The surface covered by this nanobody spanned a helix, a largely hydrophobic strand and neighbouring loops of its target, a 3-hydroxyacyl-ACP dehydratase from Chitinophagaceae.

Target sequence: MLQENILELVPQRPPFLMIDGVLASDDKKTVTSFIIKEDNILVKDGKFSEAGLIENIAQTAAARAGVTALRKNKPVAIGYIAAVQNLEIIALPEVNNTIHTEITADNEILNVLLISGTATCNGKLLAKCNMKIFIDQNKKPQT

Starting nanobody: QVQLVESGGGLVQPGRSLRLSCAASGYTLSLQIMAWYRQAPGKQRELVASIDFSGSTYYADSVKGRFTISRDNGKNTVYLQMNSLKPEDTAVYYCNVPSVGYWGQGTQVTVSS

All structures and outcomes were computed predictions about the interface, not measurements. Residues were numbered sequentially along each chain, without an antibody scheme. Each step made replacements in the template, the best binder so far.

## Step 1: D52V/F53V

In the binder's CDR2, D52 lay against A51 of the target helix, and F53 against target A51 and I54. D52V/F53V was a heavy loser for predicted binding. V52 touched target L42 and A51, but V53 had no stable partner, and binder S99 lost its backbone hydrogen bond to target Q12. Valine was perhaps too short at position 53, although either replacement could have been responsible.

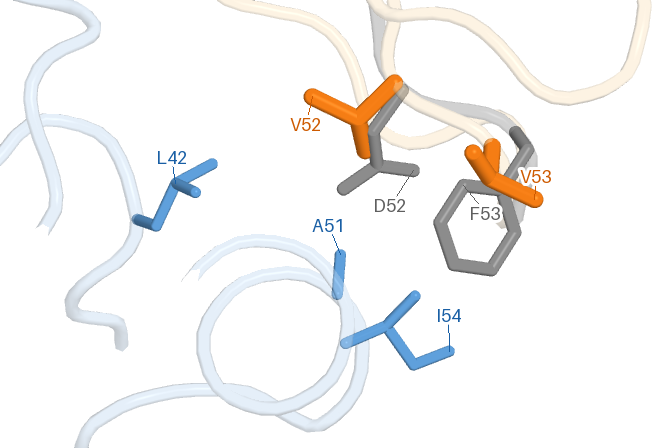
D52V/F53V near target L42, A51 and I54, with old side chains gray, new ones orange and target residues blue. Here and below, any dashes link polar atoms that lie close in one sampled model; the text counts only contacts that most of the models share.

## Step 2: D52R

The aspartate beside target A51 was next replaced alone. With D52R, the binder was expected to bind far less avidly. No reliable pose emerged, so new contacts could not be assigned. A long, positive side chain may have been hard to fit in place of a short, negative one.

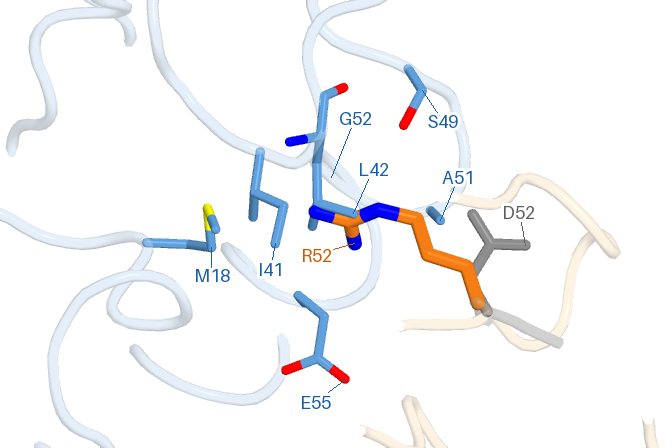
D52R laid onto the template's pose, near target I41, L42, A51 and E55.

## Step 3: V100K

V100 in CDR3 rested on I78 and Y80 of the target strand. The model suggested that V100K left affinity lower than before. Lysine only grazed target Q12, I78 and G79, probably because its flexible, charged side chain suited this hydrophobic patch less than compact valine did.

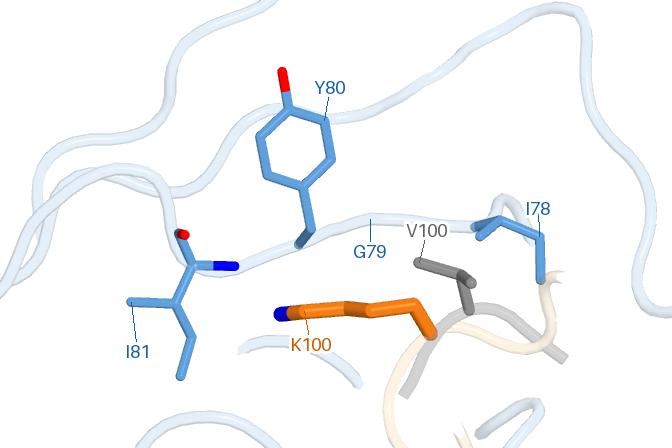
V100K beside target I78, G79, Y80 and I81.

## Step 4: Y27E/S50P

Y27 in CDR1 leaned on target Y80, while S50 in CDR2 met the target loop residue F16. The pair counted as a loss for predicted binding. E27 kept its contact with Y80 and added a hydrogen bond, and P50 still met F16, but binder Y58 left target I41. Losing an aromatic ring or constraining the backbone with proline could each have outweighed the new bond.

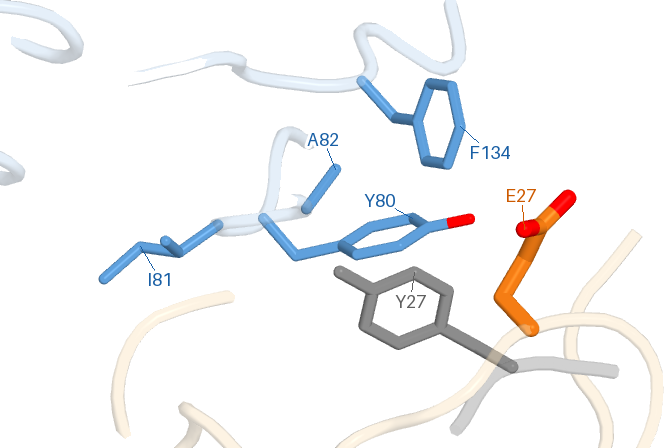
Y27E beside target Y80, I81, A82 and F134.

## Step 5: Y58V

Y58 in CDR2 sat against I41 in a target loop. With Y58V, the binder was expected to bind much as before, and the template was kept. Valine still reached I41, suggesting that this contact did not require a ring. Elsewhere, binder S56 gained a hydrogen bond to target K44, while binder S99 lost its bond to target Q12.

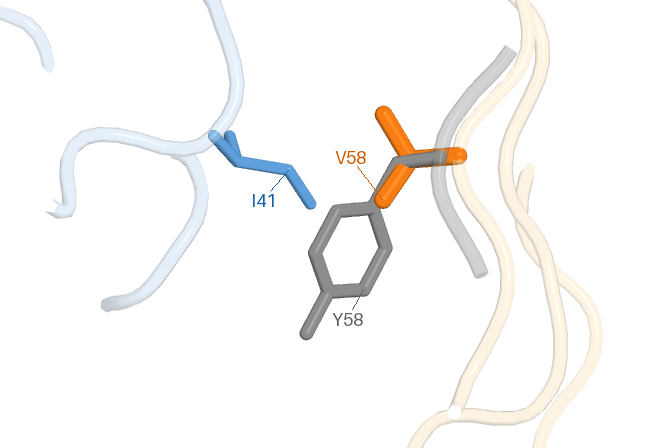
Y58V beside target I41.

## Step 6: Q32L

Q32 in CDR1 formed a hydrogen bond to the backbone of target I81. Modelled affinity fell with Q32L. Leucine touched target I54 and I81 but could not supply that bond. Binder L31 also lost target I81 and A83, and binder V100 lost target I78, so glutamine may have helped align the binder along the strand.

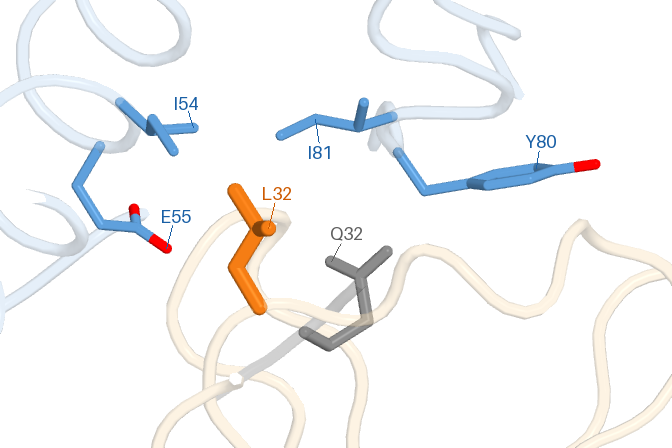
Q32L among target I54, E55, Y80 and I81.

## Step 7: I33V/S50T

I33 in CDR1 contacted target F16, L42 and E55, and binder S50 also bordered F16. I33V/S50T amounted to a large loss for predicted binding. The complex could not be modelled with confidence. Removing one methyl group and adding another may have spoiled a close fit around F16, but their effects could not be separated.

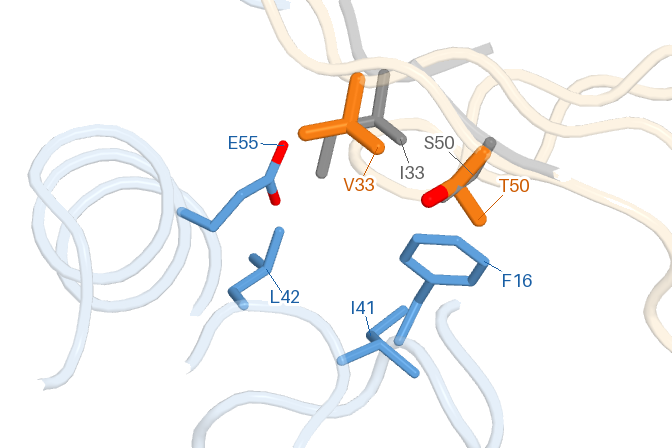
I33V/S50T near target F16, I41, L42 and E55.

## Step 8: S54L

S54 in CDR2 had no lasting contact with the target. With S54L, the binder was predicted to bind more avidly, and this variant became the template. Leucine reached E50 and A51 on the target helix. The added nonpolar surface probably supplied packing that serine could not, outweighing the lost hydrogen bond between binder S99 and target Q12.

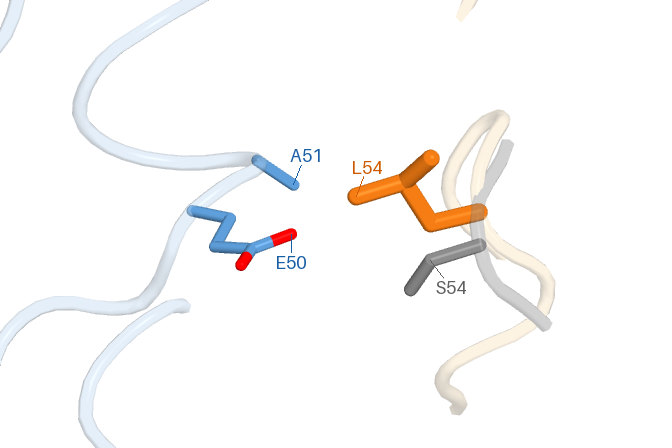
S54L beside target E50 and A51.

## Step 9: L31D

L31 in CDR1 lay across target I81, A82 and A83. The model put affinity far lower after L31D. Aspartate only brushed those residues. The replacement probably sacrificed hydrophobic packing while placing a charge, which is costly to remove from water, against a nonpolar stretch of strand.

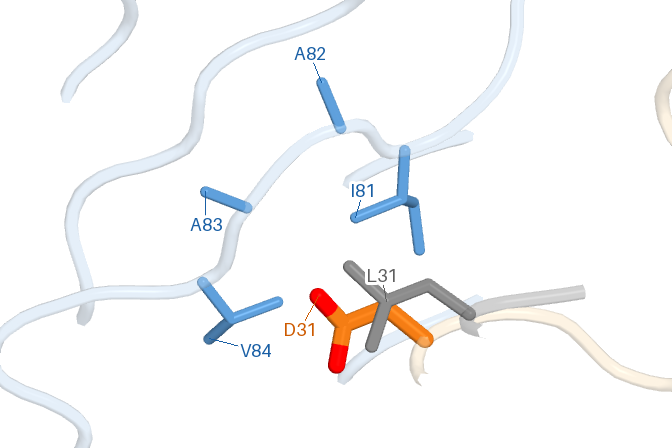
L31D along target I81, A82, A83 and V84.

## Step 10: G101N

G101 in CDR3 made only glancing contact with target P11 and Q142. G101N was a winner for predicted binding and joined S54L in the template. Asparagine touched target P11, R13 and Q142 only lightly, so the contacts did not explain the gain.

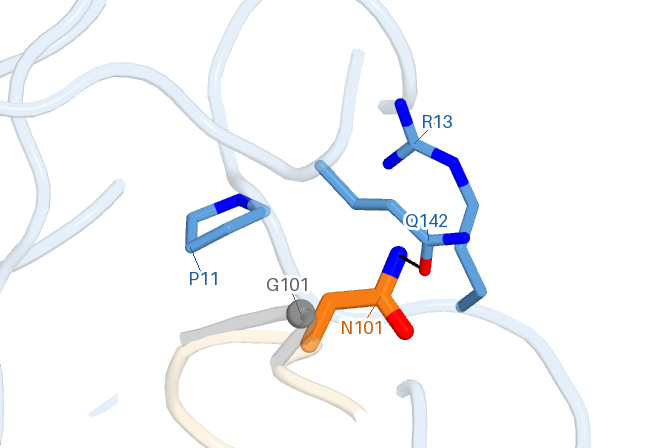
G101N near target P11, R13 and Q142.

## Step 11: F53Y/P98A

Binder F53 rested on target A51, I54 and E55, and P98 in CDR3 on target F16. With F53Y/P98A, expected binding was about the same, and the template stood. Y53 kept the packing and added hydrogen bonds to the backbone of A51 and to both backbone and side chain of E55. A98 still met F16, although binder Y37 no longer did. The replacements may have offset each other, or the new bonds may merely have replaced bonds to water.

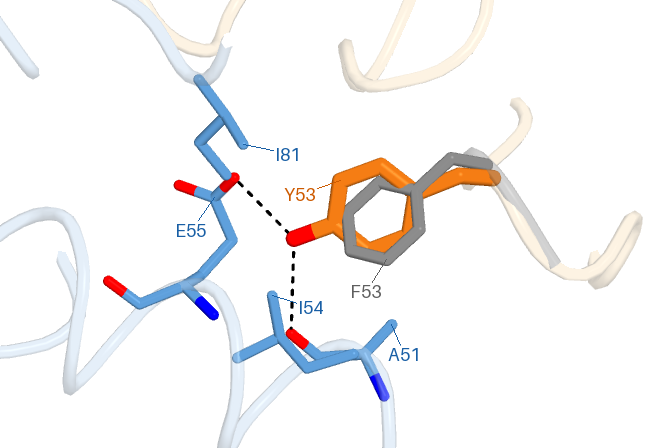
F53Y among target A51, I54, E55 and I81.

## Step 12: S50N/P98L

Binder S50 and P98 both bordered target F16. The model suggested that S50N/P98L left affinity far lower than before. No dependable pose was found. Enlarging two side chains around the same ring may have crowded it, though neither could be blamed alone.

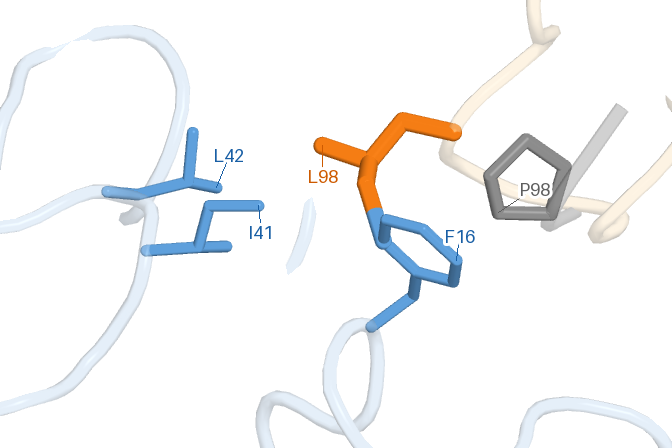
P98L near target F16, I41 and L42.

## Step 13: F53L/Y58F

Binder F53 covered target A51, I54 and E55, while binder Y58 met target I41. F53L/Y58F counted as a gain for predicted binding, and both replacements entered the template. L53 retained A51 and I54, F58 retained I41, and binder I33 lost target L42. No new contact explained the improvement, which may have reflected a better nonpolar fit at either position.

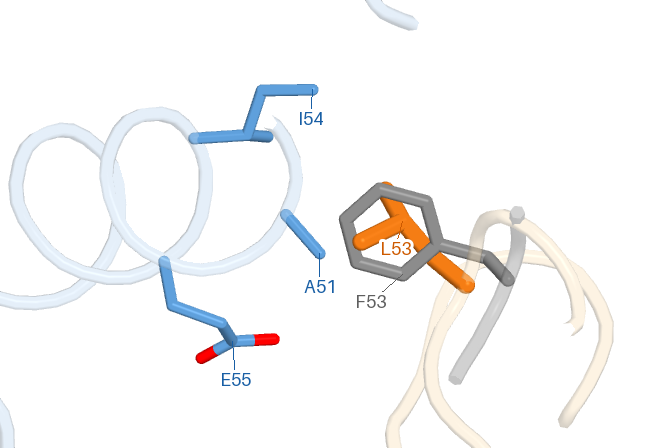
F53L beside target A51, I54 and E55.

## Step 14: P98I

Binder P98, still against target F16, was now replaced alone. With P98I, the binder was expected to bind less avidly. Isoleucine kept the contact and binder I33 regained target L42, but framework Y37 lost F16, and binder T57 lost its backbone hydrogen bond to target K44. The bulkier residue may have shifted how F16 was seated.

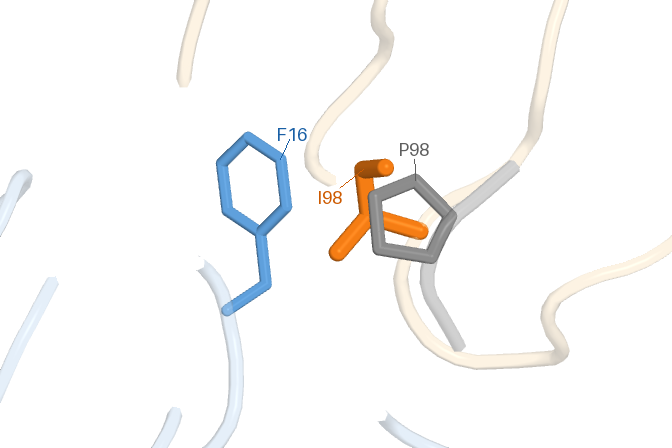
P98I beside target F16.

## Step 15: Q32L

In the current template, binder Q32 lay against target Y80 and still bonded to the backbone of target I81. Modelled affinity was again lower with Q32L. Leucine only skimmed Y80, and binder L31 lost target A83, although binder S99 regained its bond to target Q12. The same outcome in two templates pointed to the value of glutamine's hydrogen bond.

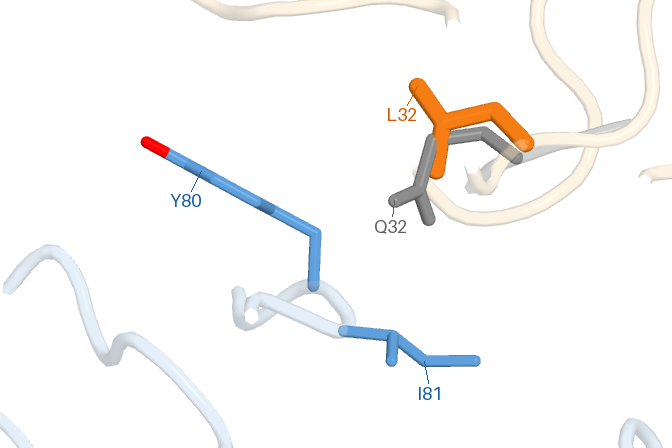
Q32L beside target Y80 and I81.

## Step 16: T57I/F58Y

In CDR2, the backbone of T57 bonded to target K44, and F58 touched target I41. T57I/F58Y was roughly neutral for predicted binding and was not adopted. I57 had no persistent contact, while Y58 still met I41. Unless the two effects cancelled, neither the K44 bond nor the hydroxyl at position 58 seemed to matter much.

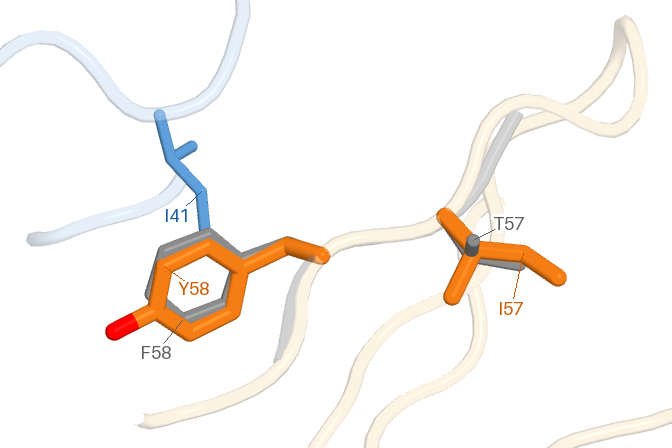
T57I/F58Y shown with target I41.

## The resulting design

The best design carried F53L/S54L/Y58F/G101N. Its interface was modelled confidently, and its predicted binding was far better than that of the starting nanobody.

Final sequence: QVQLVESGGGLVQPGRSLRLSCAASGYTLSLQIMAWYRQAPGKQRELVASIDLLGSTFYADSVKGRFTISRDNGKNTVYLQMNSLKPEDTAVYYCNVPSVNYWGQGTQVTVSS

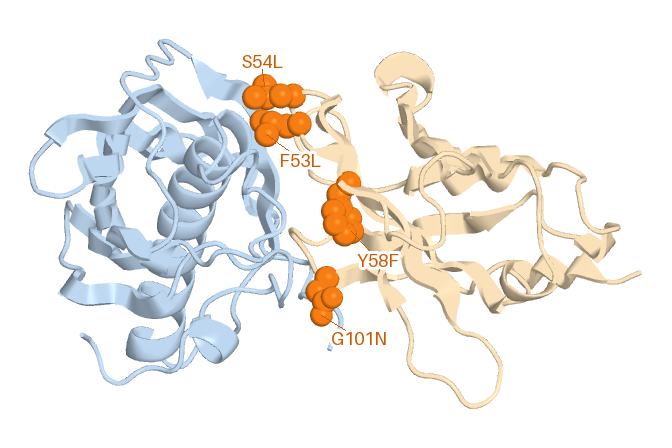
The whole final complex, with the target pale blue, the binder pale orange and the side chains of F53L/S54L/Y58F/G101N as orange spheres.

Along the target strand, the predictions favored hydrophobic side chains at binder positions 31 and 100, with glutamine at 32 to bond to the target backbone. Against the helix, they favored leucine at binder position 54 and retention of D52. Binder L53 and F58 helped as a pair, although position 58 also tolerated valine, and N101 helped for no evident structural reason. Target F16 was best accommodated by the original binder residues I33, A35, Y37, L47, S50 and P98.

The predictions argued against charges at binder positions 31 and 100, leucine at 32, arginine at 52 and extra bulk at 98. Every replacement of binder S50 also fared worse, though none was tested alone. Overall, they favored a close nonpolar fit that preserved the hydrogen bond to the strand, while additional hydrogen bonds did not ensure a gain.